# Nanobody variants against a LytTR family regulator

The starting design is a 113-residue nanobody that meets several loops and strands of its target, a LytTR family transcriptional regulator (possibly a single domain of it), with all three CDRs and part of its framework. Every structure and effect described here comes from computational prediction, not measurement.

Target sequence: MDWDGNFSLMVDSEGQAGFRTIHADDILFFCVQQNQIIAHTLEEELFTGWYSLDRLWQALKLSDPRFYRTDRVYIVNLSKIKKLDREWGKIYFTEDPGPTSKHCYVARLKLSEVQSRITSLAAEGLS

Starting design: EVQLVESGGGVVQPGGSLRLSCVASRIILSTKSMAWYRQTPGNQRDWLATIQSSGRLNYADSVKGRFTVSRDNAKNTVYLQMNSLRPEDTALYYCRDLIGNYWGQGTLVTVSS

The predicted pose of the binder on its target:
């Protein structure tokens, strides 16, 4: 079954602004906030309309190998990582992050798997 | 505690203009998707406009061309410029941090002859 990599996402939580189409190539990560799942791009924060990160992860892990559930509340597009602070398990998506730069986290027990997957994606030309 | 405070509401004649301000404390607005809503008695809050963290703008059809959202990051403030006001624009106007789900107290706009 082919998935085209597109997400239909909302600008507001009530859907009054309708949908925006965002391709998986532009997604940095999904996170849980206020019992909703938010998709982050470099410049936007959009509502998925999903309420279970686990269900999103089950579907996404079979559809796009770049995504990985790094933490209880994060699913990260590993091909978008520019900096990983292994001491704190902190992921950045820009080369020179500042105080307001988007970031997320990797659980300590998953650090080695995340690094292995980043290396594999780079070897396959997917990063 | 996060606070959003709207101001700039008042009484204006049809065809007039007002600029509303939303000043935030304890959050940085330049990293937030912010929106303006309005409410008339007995009705739900209606979405009017959104400014994404990137500066991308979206408007409801009912205000497109008449209302403009802008942001001044140095003042941690979001604005709603309202032009060509009509009596049906009479409402309590709110700003909102969309992701954080914080609302201001509202500022009243009355458009009457």

Numbering is sequential along each chain, rather than by an antibody scheme. Nanobody Ser33 and Ser53 hydrogen-bond to target Glu45, and Arg56 forms a salt bridge with target Glu44. Tyr37, Trp47 and Arg96 engage the target loop from Ser13 to Ala17, while Leu98 and Ile99 rest against target Phe47. Each variant is made from, and compared with, the best design so far, called the template.

1. Arg56→Leu with Arg96→Gly greatly reduces predicted binding. In the template, these CDR2 and CDR3 arginines pair with target Glu44 and Glu14, respectively. Neither replacement can form a salt bridge, which may explain why the variant has no reliable modelled placement. The starting design remains the template.

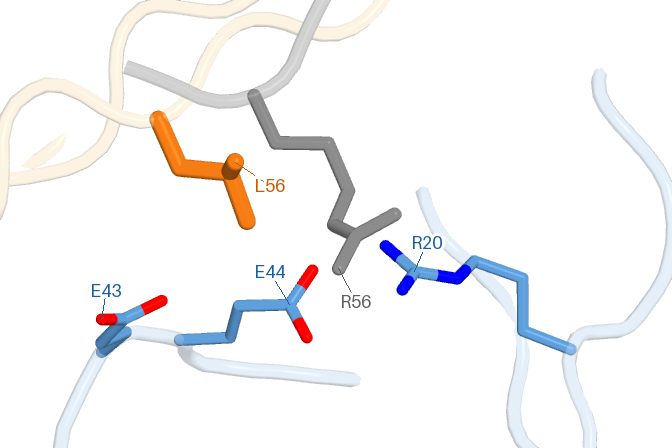
Arg56→Leu near target Arg20, Glu43 and Glu44, with the old side chain gray, the new one orange and target residues blue. Throughout, dashed lines are the polar contacts of just the one model drawn; the text goes by what most predictions agree on, which may be fewer bonds.

2. Ile28→Leu brings essentially no change in predicted affinity. Neither isomer makes lasting contact with the target from this CDR1 position, and the template keeps Ile28.

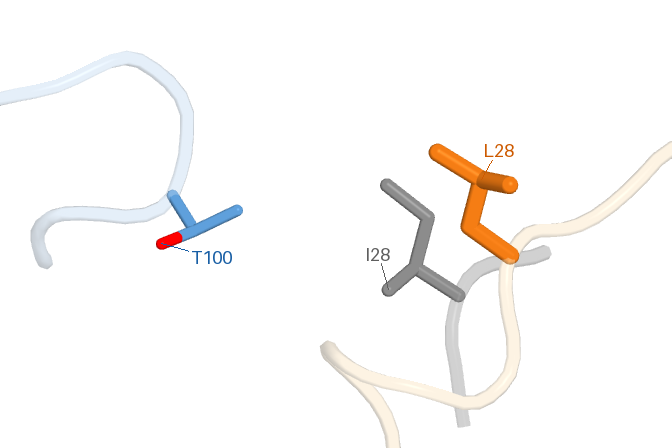
Ile28→Leu, shown with target Thr100.

3. Under Thr31→Lys, Thr50→Leu, Ser54→Lys and Ile99→Asn, predicted affinity falls steeply. No dependable pose emerges. In the template, Thr31, Thr50 and Ser54 touch target Thr100, Val11 and Glu43, respectively, while Ile99 in CDR3 lies against target Gln33, Ile38, Glu45 and Phe47. Polar asparagine seems ill suited to that partly hydrophobic patch, but the four effects cannot be separated.

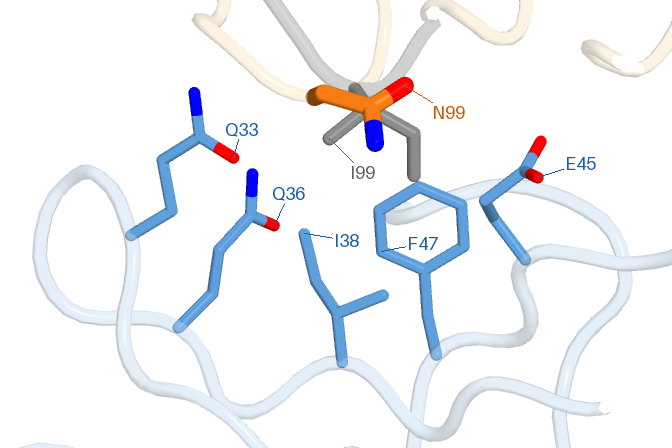
Ile99→Asn among target Gln33, Gln36, Ile38, Glu45 and Phe47.

4. With Ser33→Lys and Ser54→Lys, predicted binding comes out stronger. In CDR1, Ser33 hydrogen-bonds to target Glu45, whereas Lys33 lies along that residue and bonds to the backbone of both it and target Val11. In CDR2, Lys54 keeps the contact with target Glu43 and adds a bond to the backbone of target Thr100. Greater reach and positive charge plausibly suit this acidic surface. Both lysines enter the template.

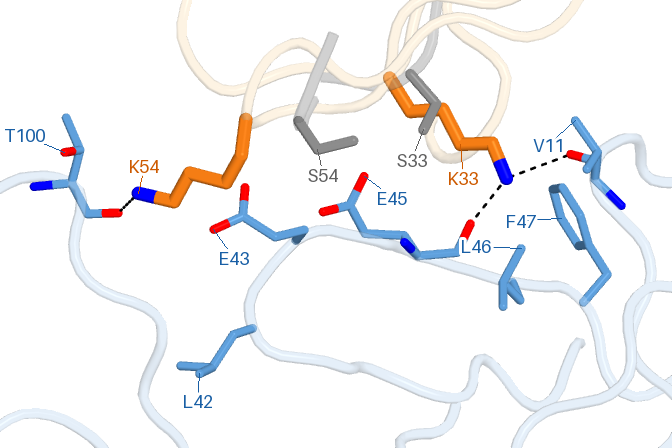
Ser33→Lys and Ser54→Lys with target Val11, Glu43, Glu45 and Thr100.

5. Leu98→Ile weakens predicted binding severely. Leu98 in CDR3 rests on target Phe47, and the variant cannot be placed with confidence. Isoleucine is similarly hydrophobic but branches nearer the backbone, so the difficulty may be one of shape in this template.

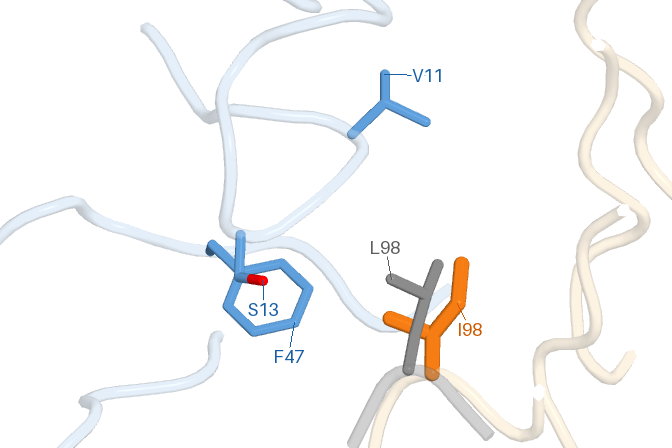
Leu98→Ile beside target Val11, Ser13 and Phe47.

6. Arg56→Phe gives a loss in predicted affinity. The ring still lies against target Glu44 and removes the close approach of like charges with target Arg20, but it gives up the salt bridge. Here the salt bridge appears to outweigh the repulsion, and Arg56 stays.

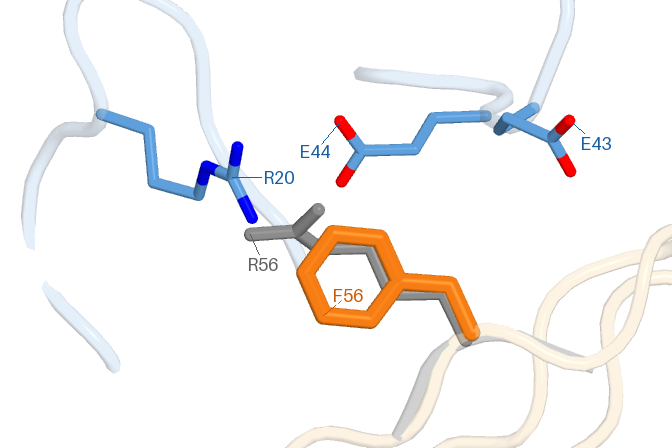
Arg56→Phe near target Arg20, Glu43 and Glu44.

7. Under Lys54→Ser and Arg56→Ser, predicted affinity drops sharply. The model finds no convincing pose. The short, neutral serines probably cannot replace the lysine's bond to target Thr100 or the arginine's pairing with target Glu44, and CDR2 loses positive charge beside an acidic loop.

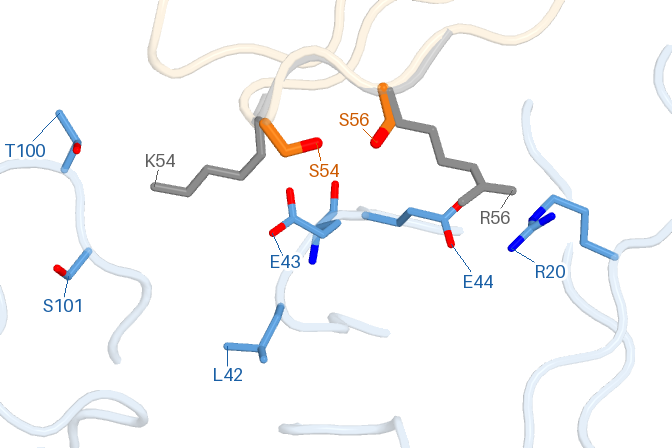
Lys54→Ser and Arg56→Ser laid onto the template's pose, with target Arg20, Glu43, Glu44 and Thr100.

8. With Gly100→Arg, predicted binding comes out far weaker. The nanobody's Gly100 only grazes target Gln34, and the variant has no reliable placement. Arginine may crowd the interface or restrict a CDR3 conformation that glycine allows.

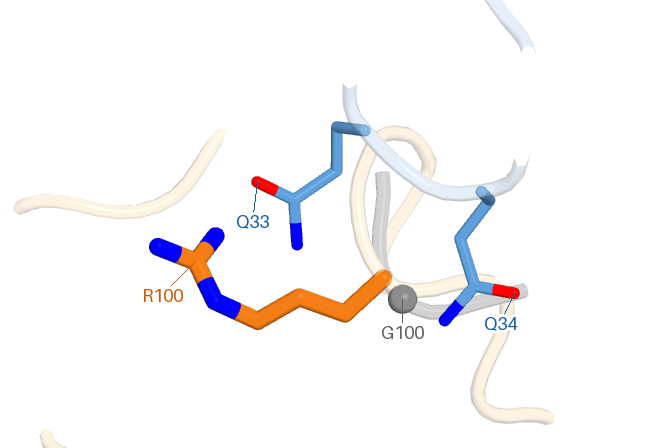
Gly100→Arg beside target Gln33 and Gln34.

9. Gln52→Leu, Lys54→Asp, Arg96→His and Gly100→Asn together reduce predicted binding greatly. No trustworthy pose results. Leucine lacks the polar group of Gln52, which bonds to the backbone of target Glu45, and aspartate brings negative charge toward target Glu43. Histidine is unlikely to maintain the Arg96 links to target Ser13 and Glu14, and asparagine adds bulk near target Gln34. Any of these could contribute.

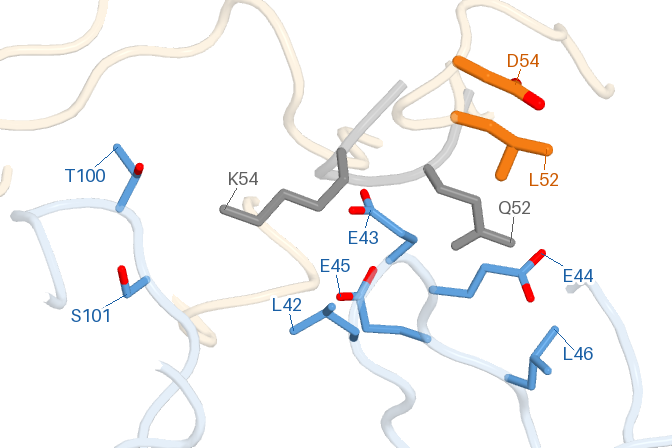
Gln52→Leu and Lys54→Asp with target Glu43, Glu44, Glu45 and Thr100.

10. Leu29→Ile, Lys33→Asn, Gln52→Ala and Lys54→Ser leave predicted affinity about level. The pose shifts: Asn33 keeps the bonds to the backbone of target Val11 and Glu45, Ala52 meets target Val11, and Ser54 meets target Glu44. Position 29 stays out of contact. New interactions, including a salt bridge from nanobody Lys32 to target Glu45, appear to offset lost framework contacts with target Asp12, Glu14 and Gln16. The template is unchanged.

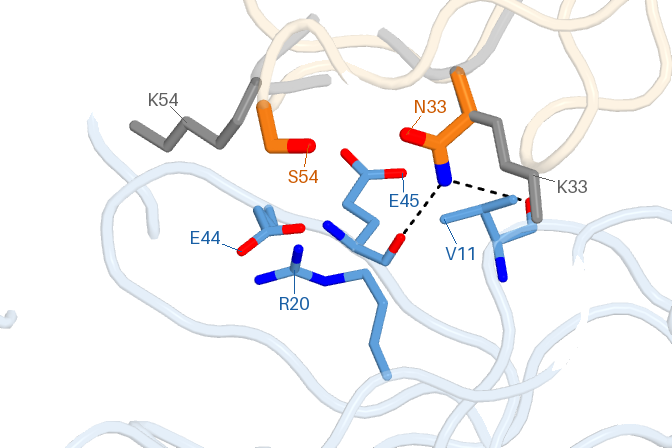
Lys33→Asn and Lys54→Ser, with the old binder laid onto the new pose, near target Val11, Arg20, Glu44 and Glu45.

11. Under Ser53→Lys and Arg56→Trp, predicted affinity goes down. Ser53 in CDR2 hydrogen-bonds to target Glu45, whereas Lys53 finds no stable partner, so positive charge alone seems insufficient. Trp56 leans on target Arg20 in place of the Glu44 salt bridge. Elsewhere, new contacts with target Asp12, Ala17 and Gln33 accompany losses that include the bond from nanobody Tyr37 to target Glu14.

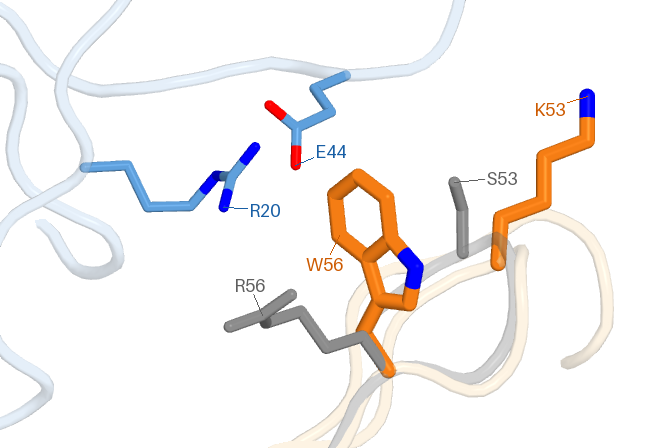
Arg56→Trp and Ser53→Lys, with the old binder laid onto the new pose, near target Arg20 and Glu44.

12. With Asn58→His, predicted binding comes out much stronger. Asn58 in CDR2 contacts only target Val11. Histidine keeps that contact, extends to target Arg20 and hydrogen-bonds to target Glu44, which also gains a bond from nanobody Gln52. A ring that offers both a flat face and polar nitrogens appears well matched to this mixed site. His58 joins the template.

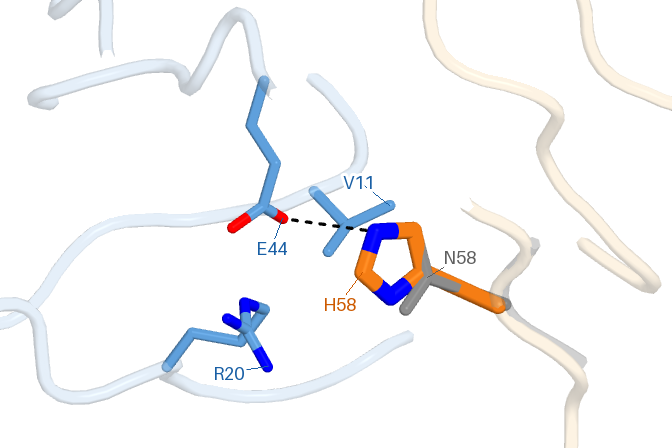
Asn58→His among target Val11, Arg20 and Glu44.

13. Ile28→Thr with Leu98→Ile reduces predicted binding. Position 28 remains out of contact, and Ile98 touches target Phe47 as leucine does. Nanobody Tyr37 gains a bond to target Asp12, but Ile99 loses target Ile38, suggesting a less snug CDR3 fit. Neither change is kept.

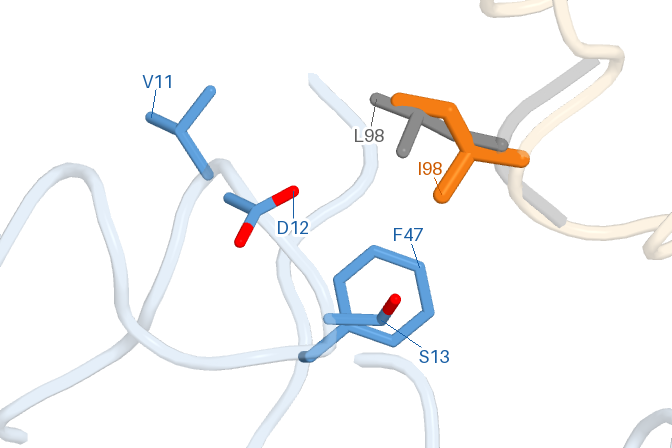
Leu98→Ile with target Val11, Asp12, Ser13 and Phe47.

14. Gln52→Ala, Arg56→Phe, Leu57→Thr and Leu98→Ile give a gain in predicted affinity. Ala52 gives up the hydrogen bonds to target Glu44 and Glu45, Phe56 trades the salt bridge for contact with target Glu43 and Glu44, and position 57 stays clear of the target. Ile98 touches target Asp12 as well as Phe47. Nanobody Lys54 gains a further bond to target Thr100, while Ile99 loses target Glu45. Phe56 and Ile98 each fare poorly alone in an earlier template, so their value appears to depend on context. All four changes carry forward, with none individually credited.

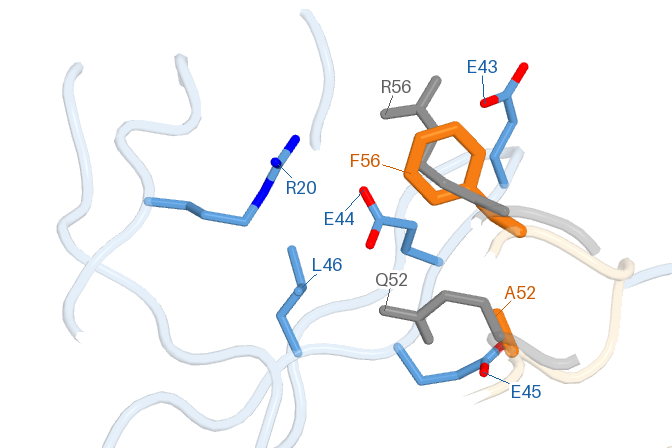
Arg56→Phe and Gln52→Ala near target Arg20, Glu43, Glu44 and Glu45.

15. Under Ile99→Ala, predicted affinity falls heavily. The variant has no dependable pose. Ile99 spans target Gln33, Ile38 and Phe47, and a lone methyl group presumably leaves that patch unfilled. This agrees with the Asn99 result in variant 3.

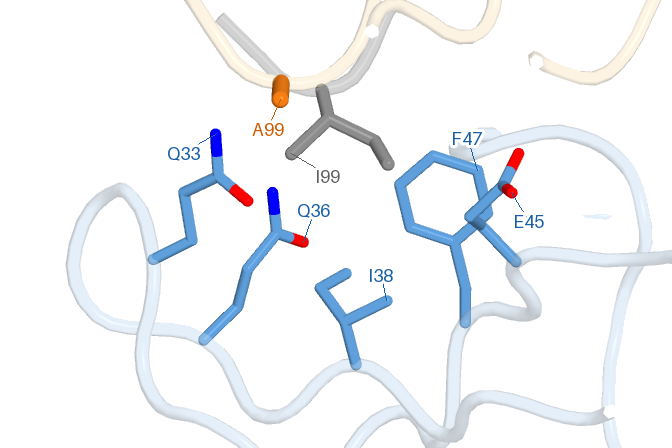
Ile99→Ala laid onto the template's pose, among target Gln33, Ile38, Glu45 and Phe47.

16. With Ala52→Leu, predicted binding comes out far weaker. Ala52 just brushes target Glu43, Glu44 and Glu45, and the variant cannot be reliably positioned. Since glutamine is accommodated here in earlier templates, the likely problem is branched, nonpolar bulk against a polar surface.

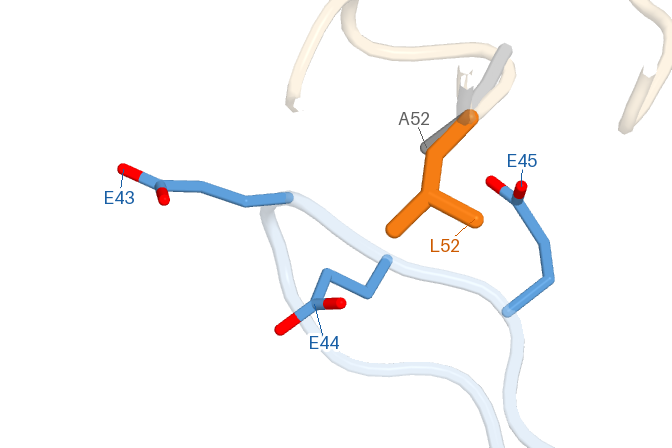
Ala52→Leu laid onto the template's pose, beside target Glu43, Glu44 and Glu45.

17. Ser30→Asp improves predicted binding. Ser30 in CDR1 makes only glancing contact with target Thr100, whereas aspartate sits firmly against it. No new hydrogen bond or salt bridge appears, so closer contact is the only visible explanation. Asp30 enters the template.

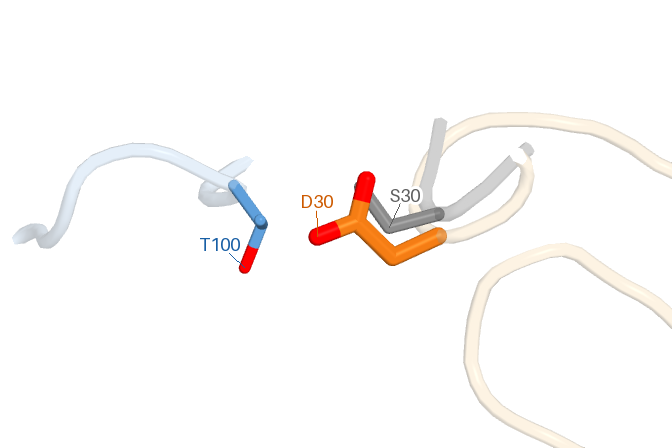
Ser30→Asp beside target Thr100.

18. Asp30→Arg with Lys54→His brings a large loss in predicted affinity. Arg30 still touches target Thr100, and His54 keeps both the bond to that residue's backbone and the contact with target Lys102. Nanobody Tyr37 no longer lies against target Glu14, but the contacts do not account for so large an effect.

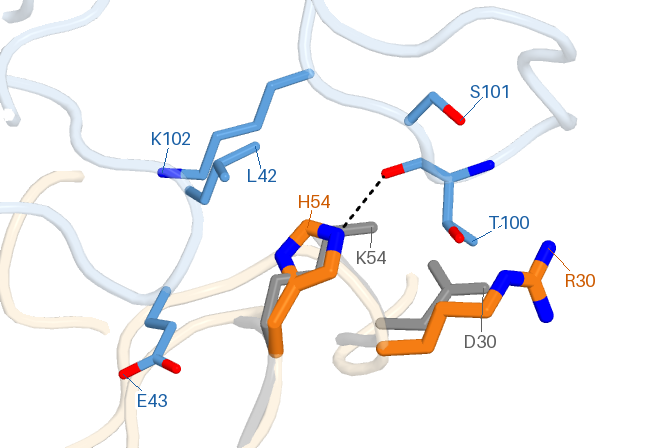
Lys54→His and Asp30→Arg with target Glu43, Thr100 and Lys102.

19. Under Phe56→Asp, predicted affinity declines steeply. No credible pose is found. The Phe56 ring covers target Glu43 and Glu44, whereas aspartate offers less surface and probably repels both.

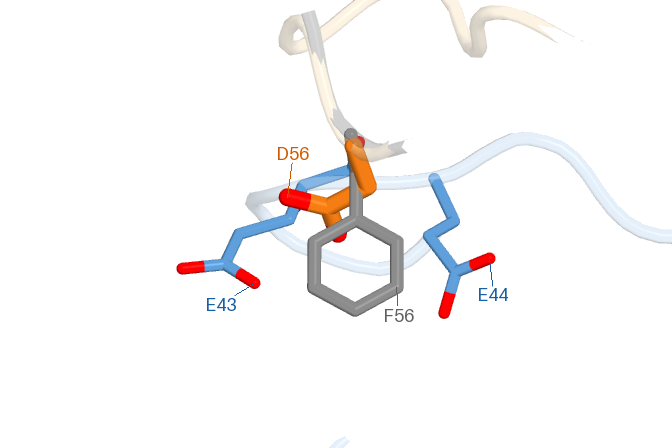
Phe56→Asp laid onto the template's pose, near target Glu43 and Glu44.

The best design is variant 17, which has a confidently modelled interface and much stronger predicted binding than the starting design. It carries Ser30→Asp, Ser33→Lys, Gln52→Ala, Ser54→Lys, Arg56→Phe, Leu57→Thr, Asn58→His and Leu98→Ile.

Final design: EVQLVESGGGVVQPGGSLRLSCVASRIILDTKKMAWYRQTPGNQRDWLATIASKGFTHYADSVKGRFTVSRDNAKNTVYLQMNSLRPEDTALYYCRDIIGNYWGQGTLVTVSS

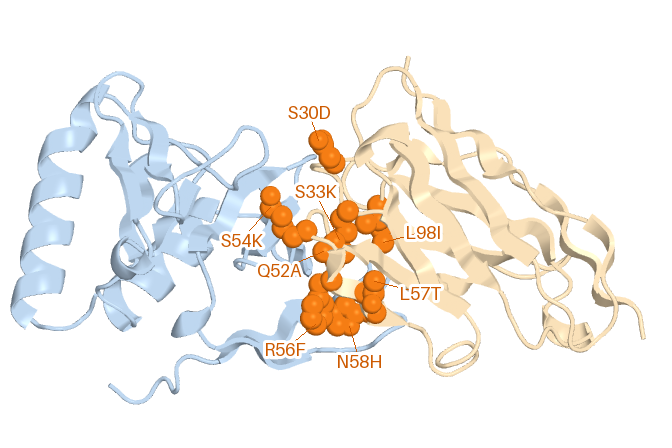
The whole final complex, with the target pale blue, the binder pale orange and side chains that differ from the start as orange spheres.

Around the target's acidic stretch from Glu43 to Glu45, the predictions favor well-placed hydrogen-bonding groups and broad contact. Nanobody His58, which spans target Val11, Arg20 and Glu44, gives the largest gain from a single change. The lysines at 33 and 54 are favored as a pair that reaches the target backbone, alongside Ser53 bonded to target Glu45. Position 56 takes arginine or, in the final context, phenylalanine, with alanine at 52.

At target Ile38 and Phe47, the predictions favor substantial aliphatic side chains: isoleucine at nanobody position 99, and leucine or isoleucine at 98 depending on the surrounding sequence. Asp30 is preferred to serine beside target Thr100. Nanobody Tyr37, Trp47 and Arg96 hold the target loop around Glu14 and Gln16, although none is tested alone.

The predictions argue against aspartate at nanobody position 56, leucine at 52, alanine at 99 and arginine at 100. Variants that replace Arg96 or put asparagine at 99 also fare badly, though always alongside other changes.